The target is the delta subunit of an archaeal 2-oxoglutarate oxidoreductase.

Target sequence: MSLNQQTQVSTRGKKSFEVLVIKDRCKECSLCIELCPPKILERDSSYNRFGYRPTRVTDNSKCVGCRICEYACPEFAIFVKEVKQ

Starting minibinder: GKSAIYYRKVMLKNLDEKSAEEFADQAAALKDEALEKGTPKAYEAFGKAFIRILRKFFPKSKEGRKLIREIERMFKTKGGEYVLYMVFGRPPSP

Modelled complex:
């Protein structure tokens, strides 16, 4: 049993992440979709102002905070933010 | 060579969230302007302006200063279009 006093601390130390897409920067390269390990990113059916279908987040609760999408995006269109607790 | 993912990771991980958003806004705007104009002058202006914002956002970090020196060398030896490609190019497929 490796659990410690962390049941109390885990509610304070648990980290959650939010994936934010700046839709009008996205140019549909699909790198973030292809590289996301939990596969929570997909092509939106809607178009942005420039005629691209941006990335959409399907289930933000499954984000593990790896930031691969953030670093892969050549347009700086997707960011991972830690949720404040 | 290093990849574009490497450079973007170094830039973004060395800034807090607010500064990273601000840097990304300015860097993306510089890139878009240079690509829209597409001239040698526009790429030279990109290289100069990009280095200036790097100095603005990374003056104190050891990794940031190393990044600045590397980008400056690329600009001097290979030009602003090369710098743009190295920072904003697509990473190779796995």

All structures and binding outcomes described here came from computation, and none was measured in an experiment.

## Trial 1: K31L

Binder Lys31, in helix 2, formed a salt bridge with the target's Glu75 while lying near the target's Lys27. Replacing it with leucine made the modelled interaction much weaker, and the binder could no longer be placed reliably. Leucine removed the like-charge pairing but also the salt bridge, which suggests that the attraction to Glu75 mattered more.

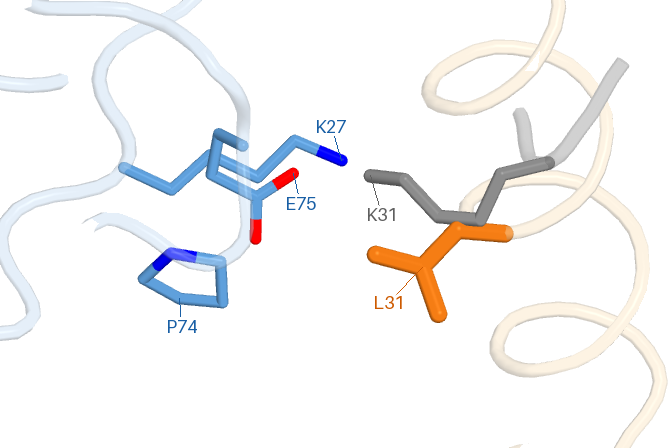
K31L near target Lys27, Pro74 and Glu75, with the old side chain gray, the new one orange and target residues blue. Only one of the repeated predictions is pictured each time, with dashes for its possible hydrogen bonds; the text goes by what most predictions agree on, which may be fewer bonds.

## Trial 2: A27V

Binder Ala27, in helix 2, rested against Phe76 in a target loop. Valine was predicted to be harmless, though no improvement, so alanine stayed. It touched the same ring and found no new partner, apparently fitting without adding anything useful.

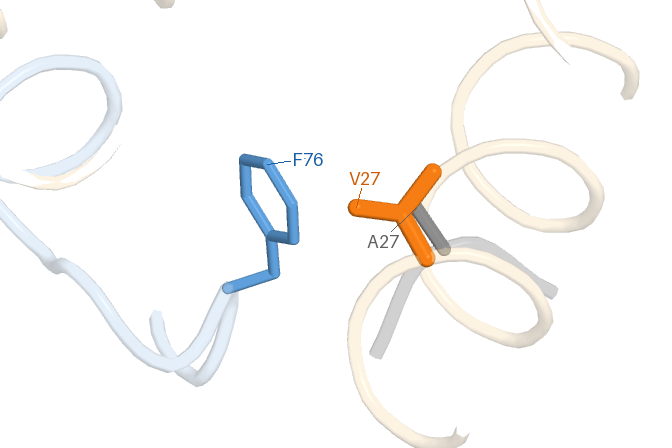
A27V beside target Phe76.

## Trial 3: A24I

One helical turn away, binder Ala24 touched both Phe76 and Phe79 of the target. With isoleucine, the design came out behind in the prediction and had no dependable docked position. A larger hydrophobic group can suit aromatic neighbors, but isoleucine branches right next to the backbone, where there may have been little room.

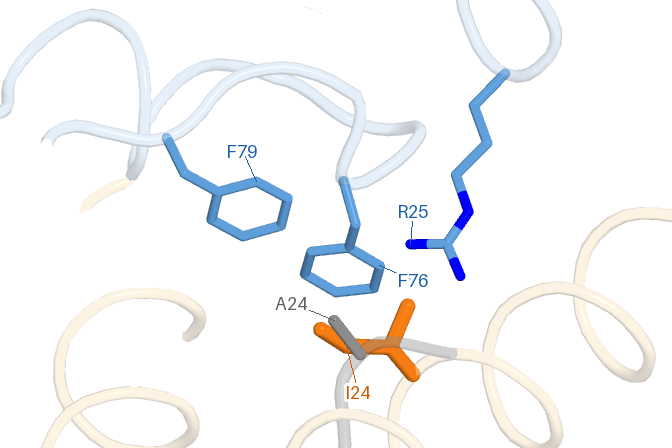
A24I with target Arg25, Phe76 and Phe79.

## Trial 4: E17N and F88W

Binder Glu17 lay against the target's Lys81 and hydrogen-bonded to the backbone of its Glu82, while binder Phe88, in helix 5, touched target Phe76. Asparagine and tryptophan together were predicted to be very harmful. The binding geometry became uncertain. The shorter asparagine may have missed the target's strand, or tryptophan may have crowded Phe76, but the effects could not be separated.

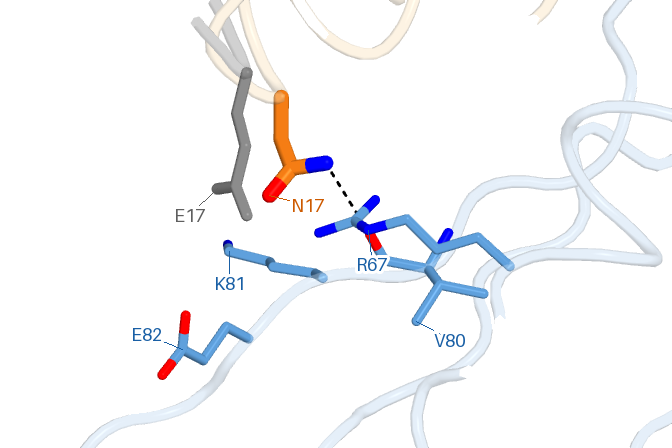
E17N with target Arg67, Val80, Lys81 and Glu82.

## Trial 5: E17R and P94L

This trial replaced binder Glu17, the contact to target Lys81 and Glu82, with arginine, and the terminal Pro94, which had no lasting hold on the target, with leucine. The modelled interaction was essentially unchanged, and neither replacement was kept.

Arg17 traded the old contacts for a salt bridge with target Glu70, near the like charge of target Arg67. Leu94 remained uninvolved. Gains and losses probably balanced, and glutamate was evidently not required at position 17.

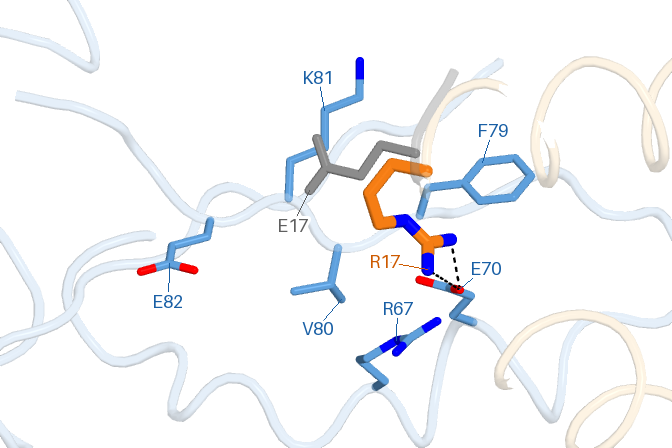
E17R with target Arg67, Glu70, Lys81 and Glu82.

## Trial 6: I5E and A28W

Binder Ile5, in helix 1, covered Tyr71 and Ala72 on a target helix, and binder Ala28 touched target Arg25. The variant with glutamate and tryptophan fell far behind in the prediction, with no trustworthy placement. Putting a charge on a hydrophobic contact is often costly, although the bulk of tryptophan could also have been responsible.

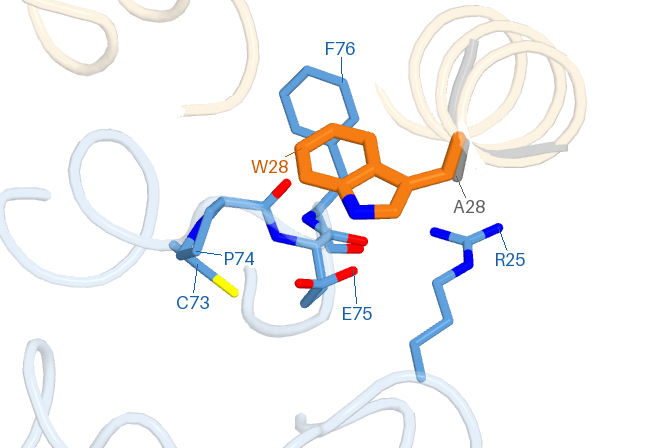
A28W laid onto the earlier design's pose, with target Arg25, Pro74, Glu75 and Phe76.

## Trial 7: I5P and A24V

Proline replaced binder Ile5, next to target Tyr71 and Ala72, and valine replaced binder Ala24, next to target Phe76 and Phe79. The modelled interaction got far weaker, leaving the arrangement of the complex unclear. Both replacements were suspect: proline can disturb a helix, and valine shares the early branching of the isoleucine in trial 3.

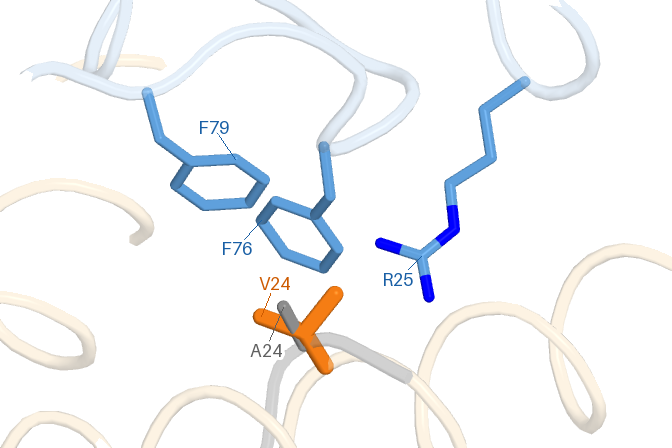
A24V with target Arg25, Phe76 and Phe79.

## Trial 8: A20R

Binder Ala20, in helix 2, made no consistent contact with the target. Arginine was predicted to be helpful, and this variant became the best design so far.

Arg20 lay along target Glu70, formed a salt bridge with it and hydrogen-bonded to the backbone of target Val80. Binder Leu12 also gained a backbone hydrogen bond with target Arg67. The long side chain seemed to reach partners that alanine could not, outweighing its closeness to the positive Arg67, and it did so while Glu17 remained in place.

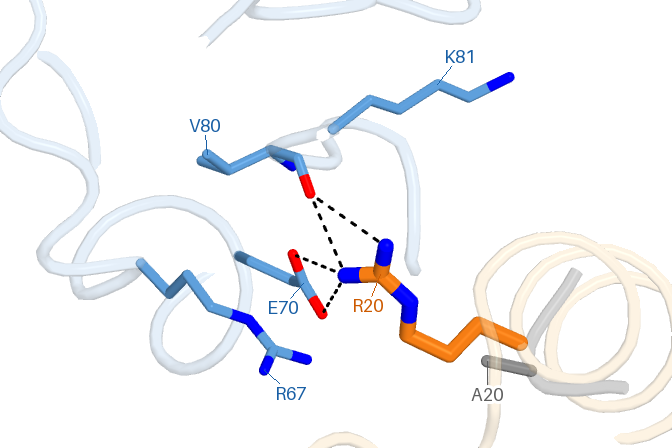
A20R with target Arg67, Glu70, Val80 and Lys81.

## Trial 9: R8F

Binder Arg8, in helix 1, hydrogen-bonded to the backbone of target Tyr71, Ala72 and Cys73, and pressed against Cys73, Pro74 and Phe76. Phenylalanine made the modelled interaction much weaker than in the best design so far. No convincing complex emerged. Arginine can donate several hydrogen bonds to the carbonyls exposed at a helix end, and a phenyl ring could supply none.

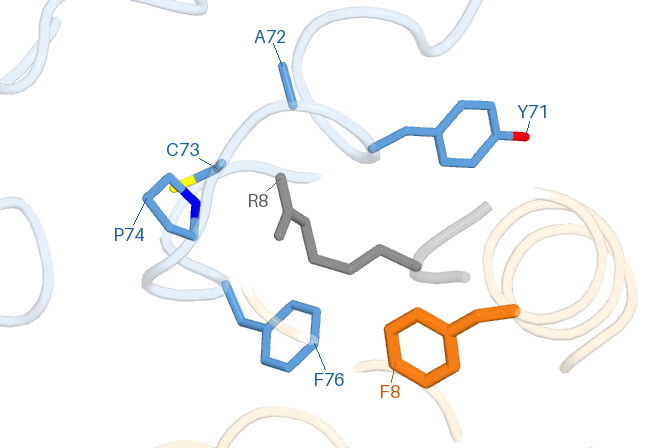
R8F laid onto the earlier design's pose, with target Tyr71, Ala72, Cys73, Pro74 and Phe76.

## Trial 10: R8W

Tryptophan was next at binder Arg8, which sat against the target's stretch from Tyr71 to Phe76. It too was predicted to be very harmful, and the docking was again unresolved. Its rigid ring with a single donor probably could not reproduce arginine's hydrogen bonds, so aromatic bulk seemed a poor substitute here.

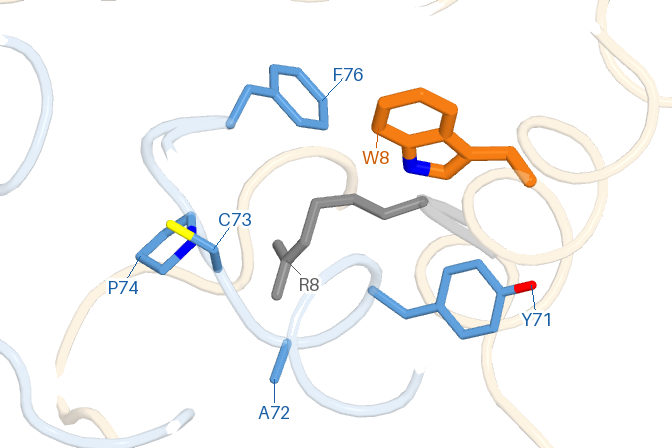
R8W laid onto the earlier design's pose, with target Tyr71, Ala72, Cys73, Pro74 and Phe76.

## Trial 11: E21D and A28Y

Binder Glu21, salt-bridged to target Lys81, became aspartate, and binder Ala28, touching target Arg25, became tyrosine. The pair came out ahead in the prediction and joined Arg20 in the best design so far.

Asp21 kept the salt bridge, while Tyr28 lay against both Arg25 and Glu75 of the target. Binder Arg20 now touched target Phe79 and approached the like-charged Lys81, and binder Asp32 drew away from target Lys27 and Glu75, losing its salt bridge to Lys27. Tyrosine's broader contact was a plausible source of the gain, but neither replacement was tested alone.

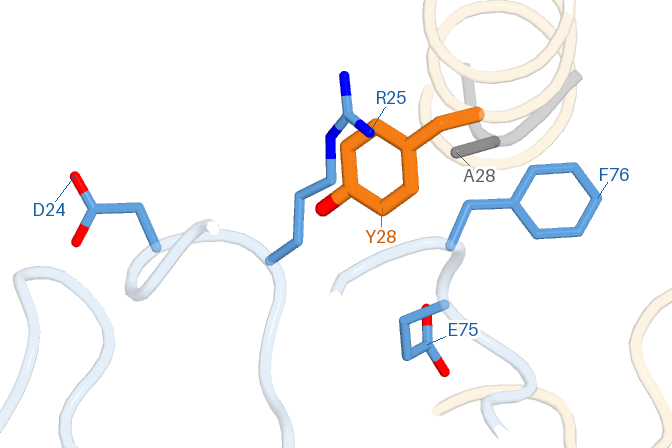
A28Y with target Asp24, Arg25, Glu75 and Phe76.

## Trial 12: A24K and D32E

Lysine replaced binder Ala24, over target Phe76 and Phe79, and glutamate replaced binder Asp32, which by then had no regular target partner. The modelled interaction got stronger, and both were carried into the best design so far.

Lys24 kept both aromatic contacts, added a salt bridge with target Glu70 and hydrogen-bonded to the backbone of target Ile78. Unlike isoleucine or valine, its unbranched chain could presumably slip past the rings to polar partners beyond. The longer Glu32 restored the salt bridge with target Lys27, though near the like-charged Glu75.

Nearby contacts shifted too: binder Asp21 met target Phe79 and neared Glu70, while binder Leu12 lost its hydrogen bond with target Arg67. Either replacement, or both, could have produced the gain.

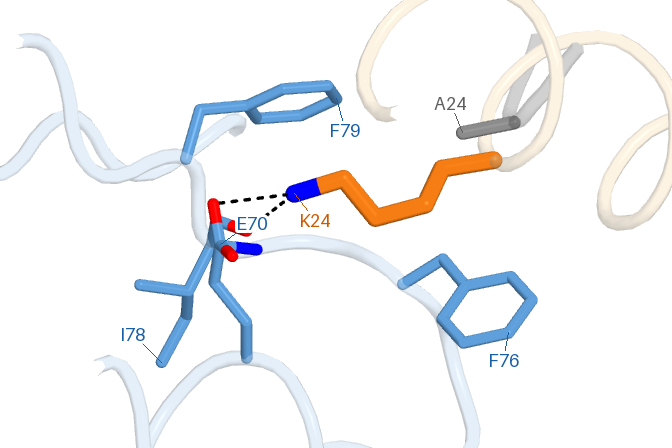
A24K with target Glu70, Phe76, Ile78 and Phe79.

## Trial 13: K24D and Y28F

Binder Lys24, which linked target Glu70, Phe76, Ile78 and Phe79, became aspartate. Binder Tyr28, against target Arg25 and Glu75, became phenylalanine. This combination landed far behind the best design so far in the prediction, without a well-defined binding mode. A short, negative side chain facing aromatic rings and Glu70 was the likelier problem, though losing the tyrosine hydroxyl may have contributed.

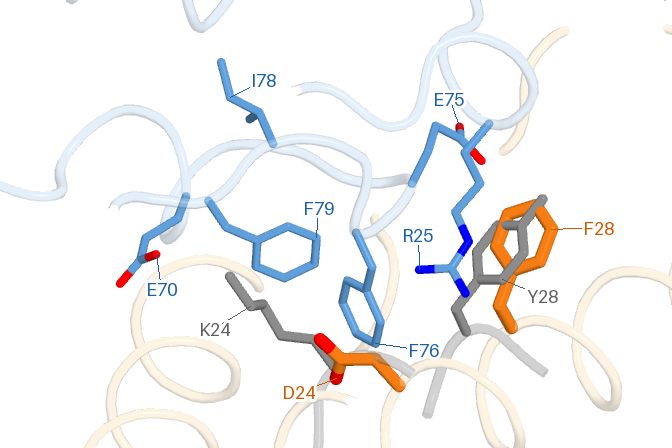
K24D and Y28F with target Arg25, Glu70, Glu75, Phe76, Ile78 and Phe79.

## Trial 14: K9R and K31E

Arginine replaced binder Lys9, which leaned on target Tyr71, and glutamate replaced binder Lys31, the salt-bridge partner of target Glu75. Together they were predicted to be very harmful.

Arg9 still touched Tyr71, but Glu31 placed a negative charge beside Glu75, and binder Phe23 lost contact with target Phe76. The charge reversal was the probable cause, consistent with the leucine result in trial 1.

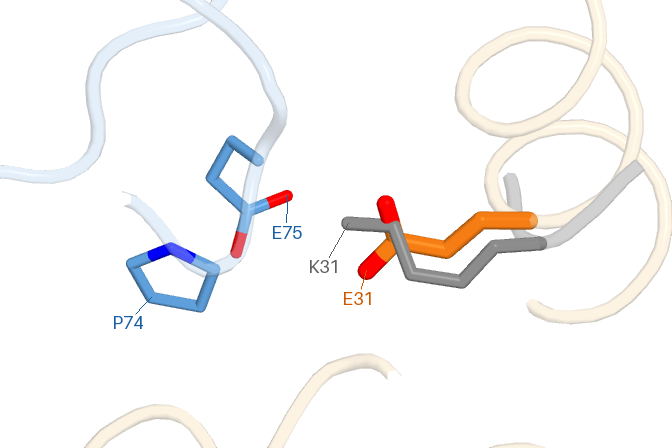
K31E with target Pro74 and Glu75.

## Trial 15: K9P and A27S

Binder Lys9, against target Tyr71, became proline, and binder Ala27, against target Phe76, became serine. The modelled interaction got weaker, so both were dropped.

Each new residue kept its partner. However, binder Ile5 lost target Tyr71 and Ala72, and binder Leu12 lost target Glu70. New contacts, including binder Lys13 with target Tyr71 and a salt bridge from binder Glu17 to target Arg67, apparently did not compensate. Proline may have distorted helix 1, although a cost from the polar serine could not be excluded.

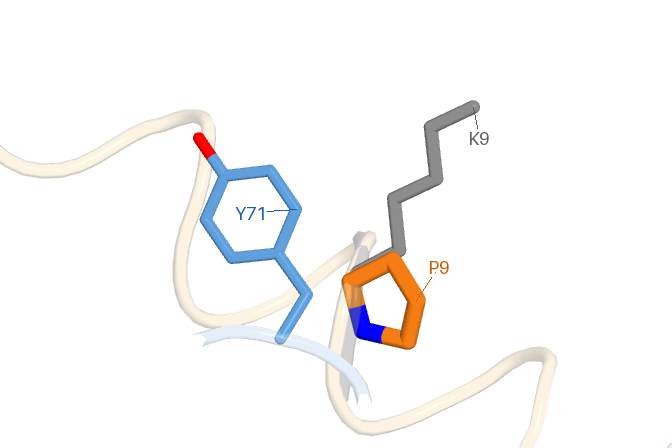
K9P beside target Tyr71.

## Trial 16: R20H and F88Y

Binder Arg20 touched target Arg67 and formed a salt bridge with target Glu70, while binder Phe88 met target Phe76. With histidine and tyrosine in their places, the design came out far behind in the prediction and could not be docked with certainty. Histidine, shorter and mostly neutral, probably could not maintain the salt bridge, and tyrosine's hydroxyl may have fitted poorly too.

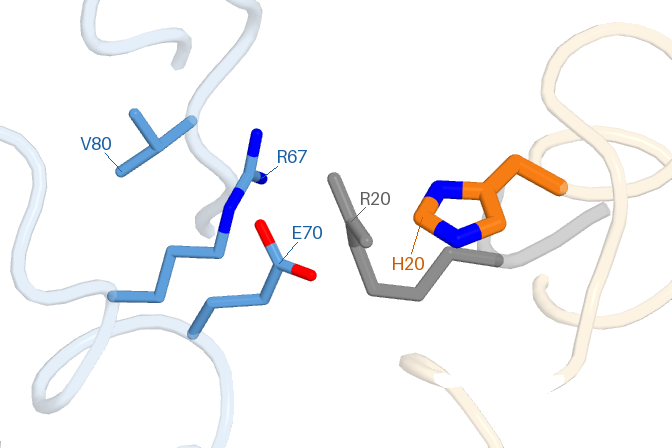
R20H with target Arg67, Glu70 and Val80.

## What this target wants from a binder

The best design overall came from trial 12 and carried A20R, E21D, A24K, A28Y and D32E. It was far ahead of the starting design in the prediction, with a confidently modelled interface.

Final sequence: GKSAIYYRKVMLKNLDEKSRDEFKDQAYALKEEALEKGTPKAYEAFGKAFIRILRKFFPKSKEGRKLIREIERMFKTKGGEYVLYMVFGRPPSP

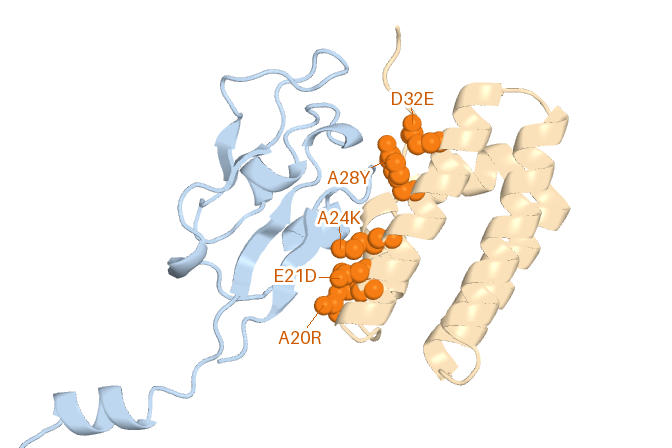
The final complex, with the target pale blue, the binder pale orange and side chains differing from the start as orange spheres.

The predictions favored surrounding target Phe76 with binder Leu12, Phe23, Ala27 and Phe88, and covering target Tyr71 with Ile5 and Lys9 on an undisturbed helix 1. They strongly favored binder Arg8, whose hydrogen bonds gripped the target's backbone.

On binder helix 2, they favored long, positive side chains at positions 20 and 24 reaching target Glu70, and lysine at 31 for target Glu75. The best design also paired acidic binder residues 21, 25 and 32 with target Lys81, Arg25 and Lys27, respectively, and set binder Tyr28 against target Arg25 and Glu75.

The clearest things to avoid, by these predictions, were aromatics at binder position 8, loss of the positive charge at 31 and isoleucine at 24. Proline in helix 1, glutamate at 5, histidine at 20, valine or aspartate at 24 and larger rings at 88 also looked unfavorable, but were tested only alongside other replacements.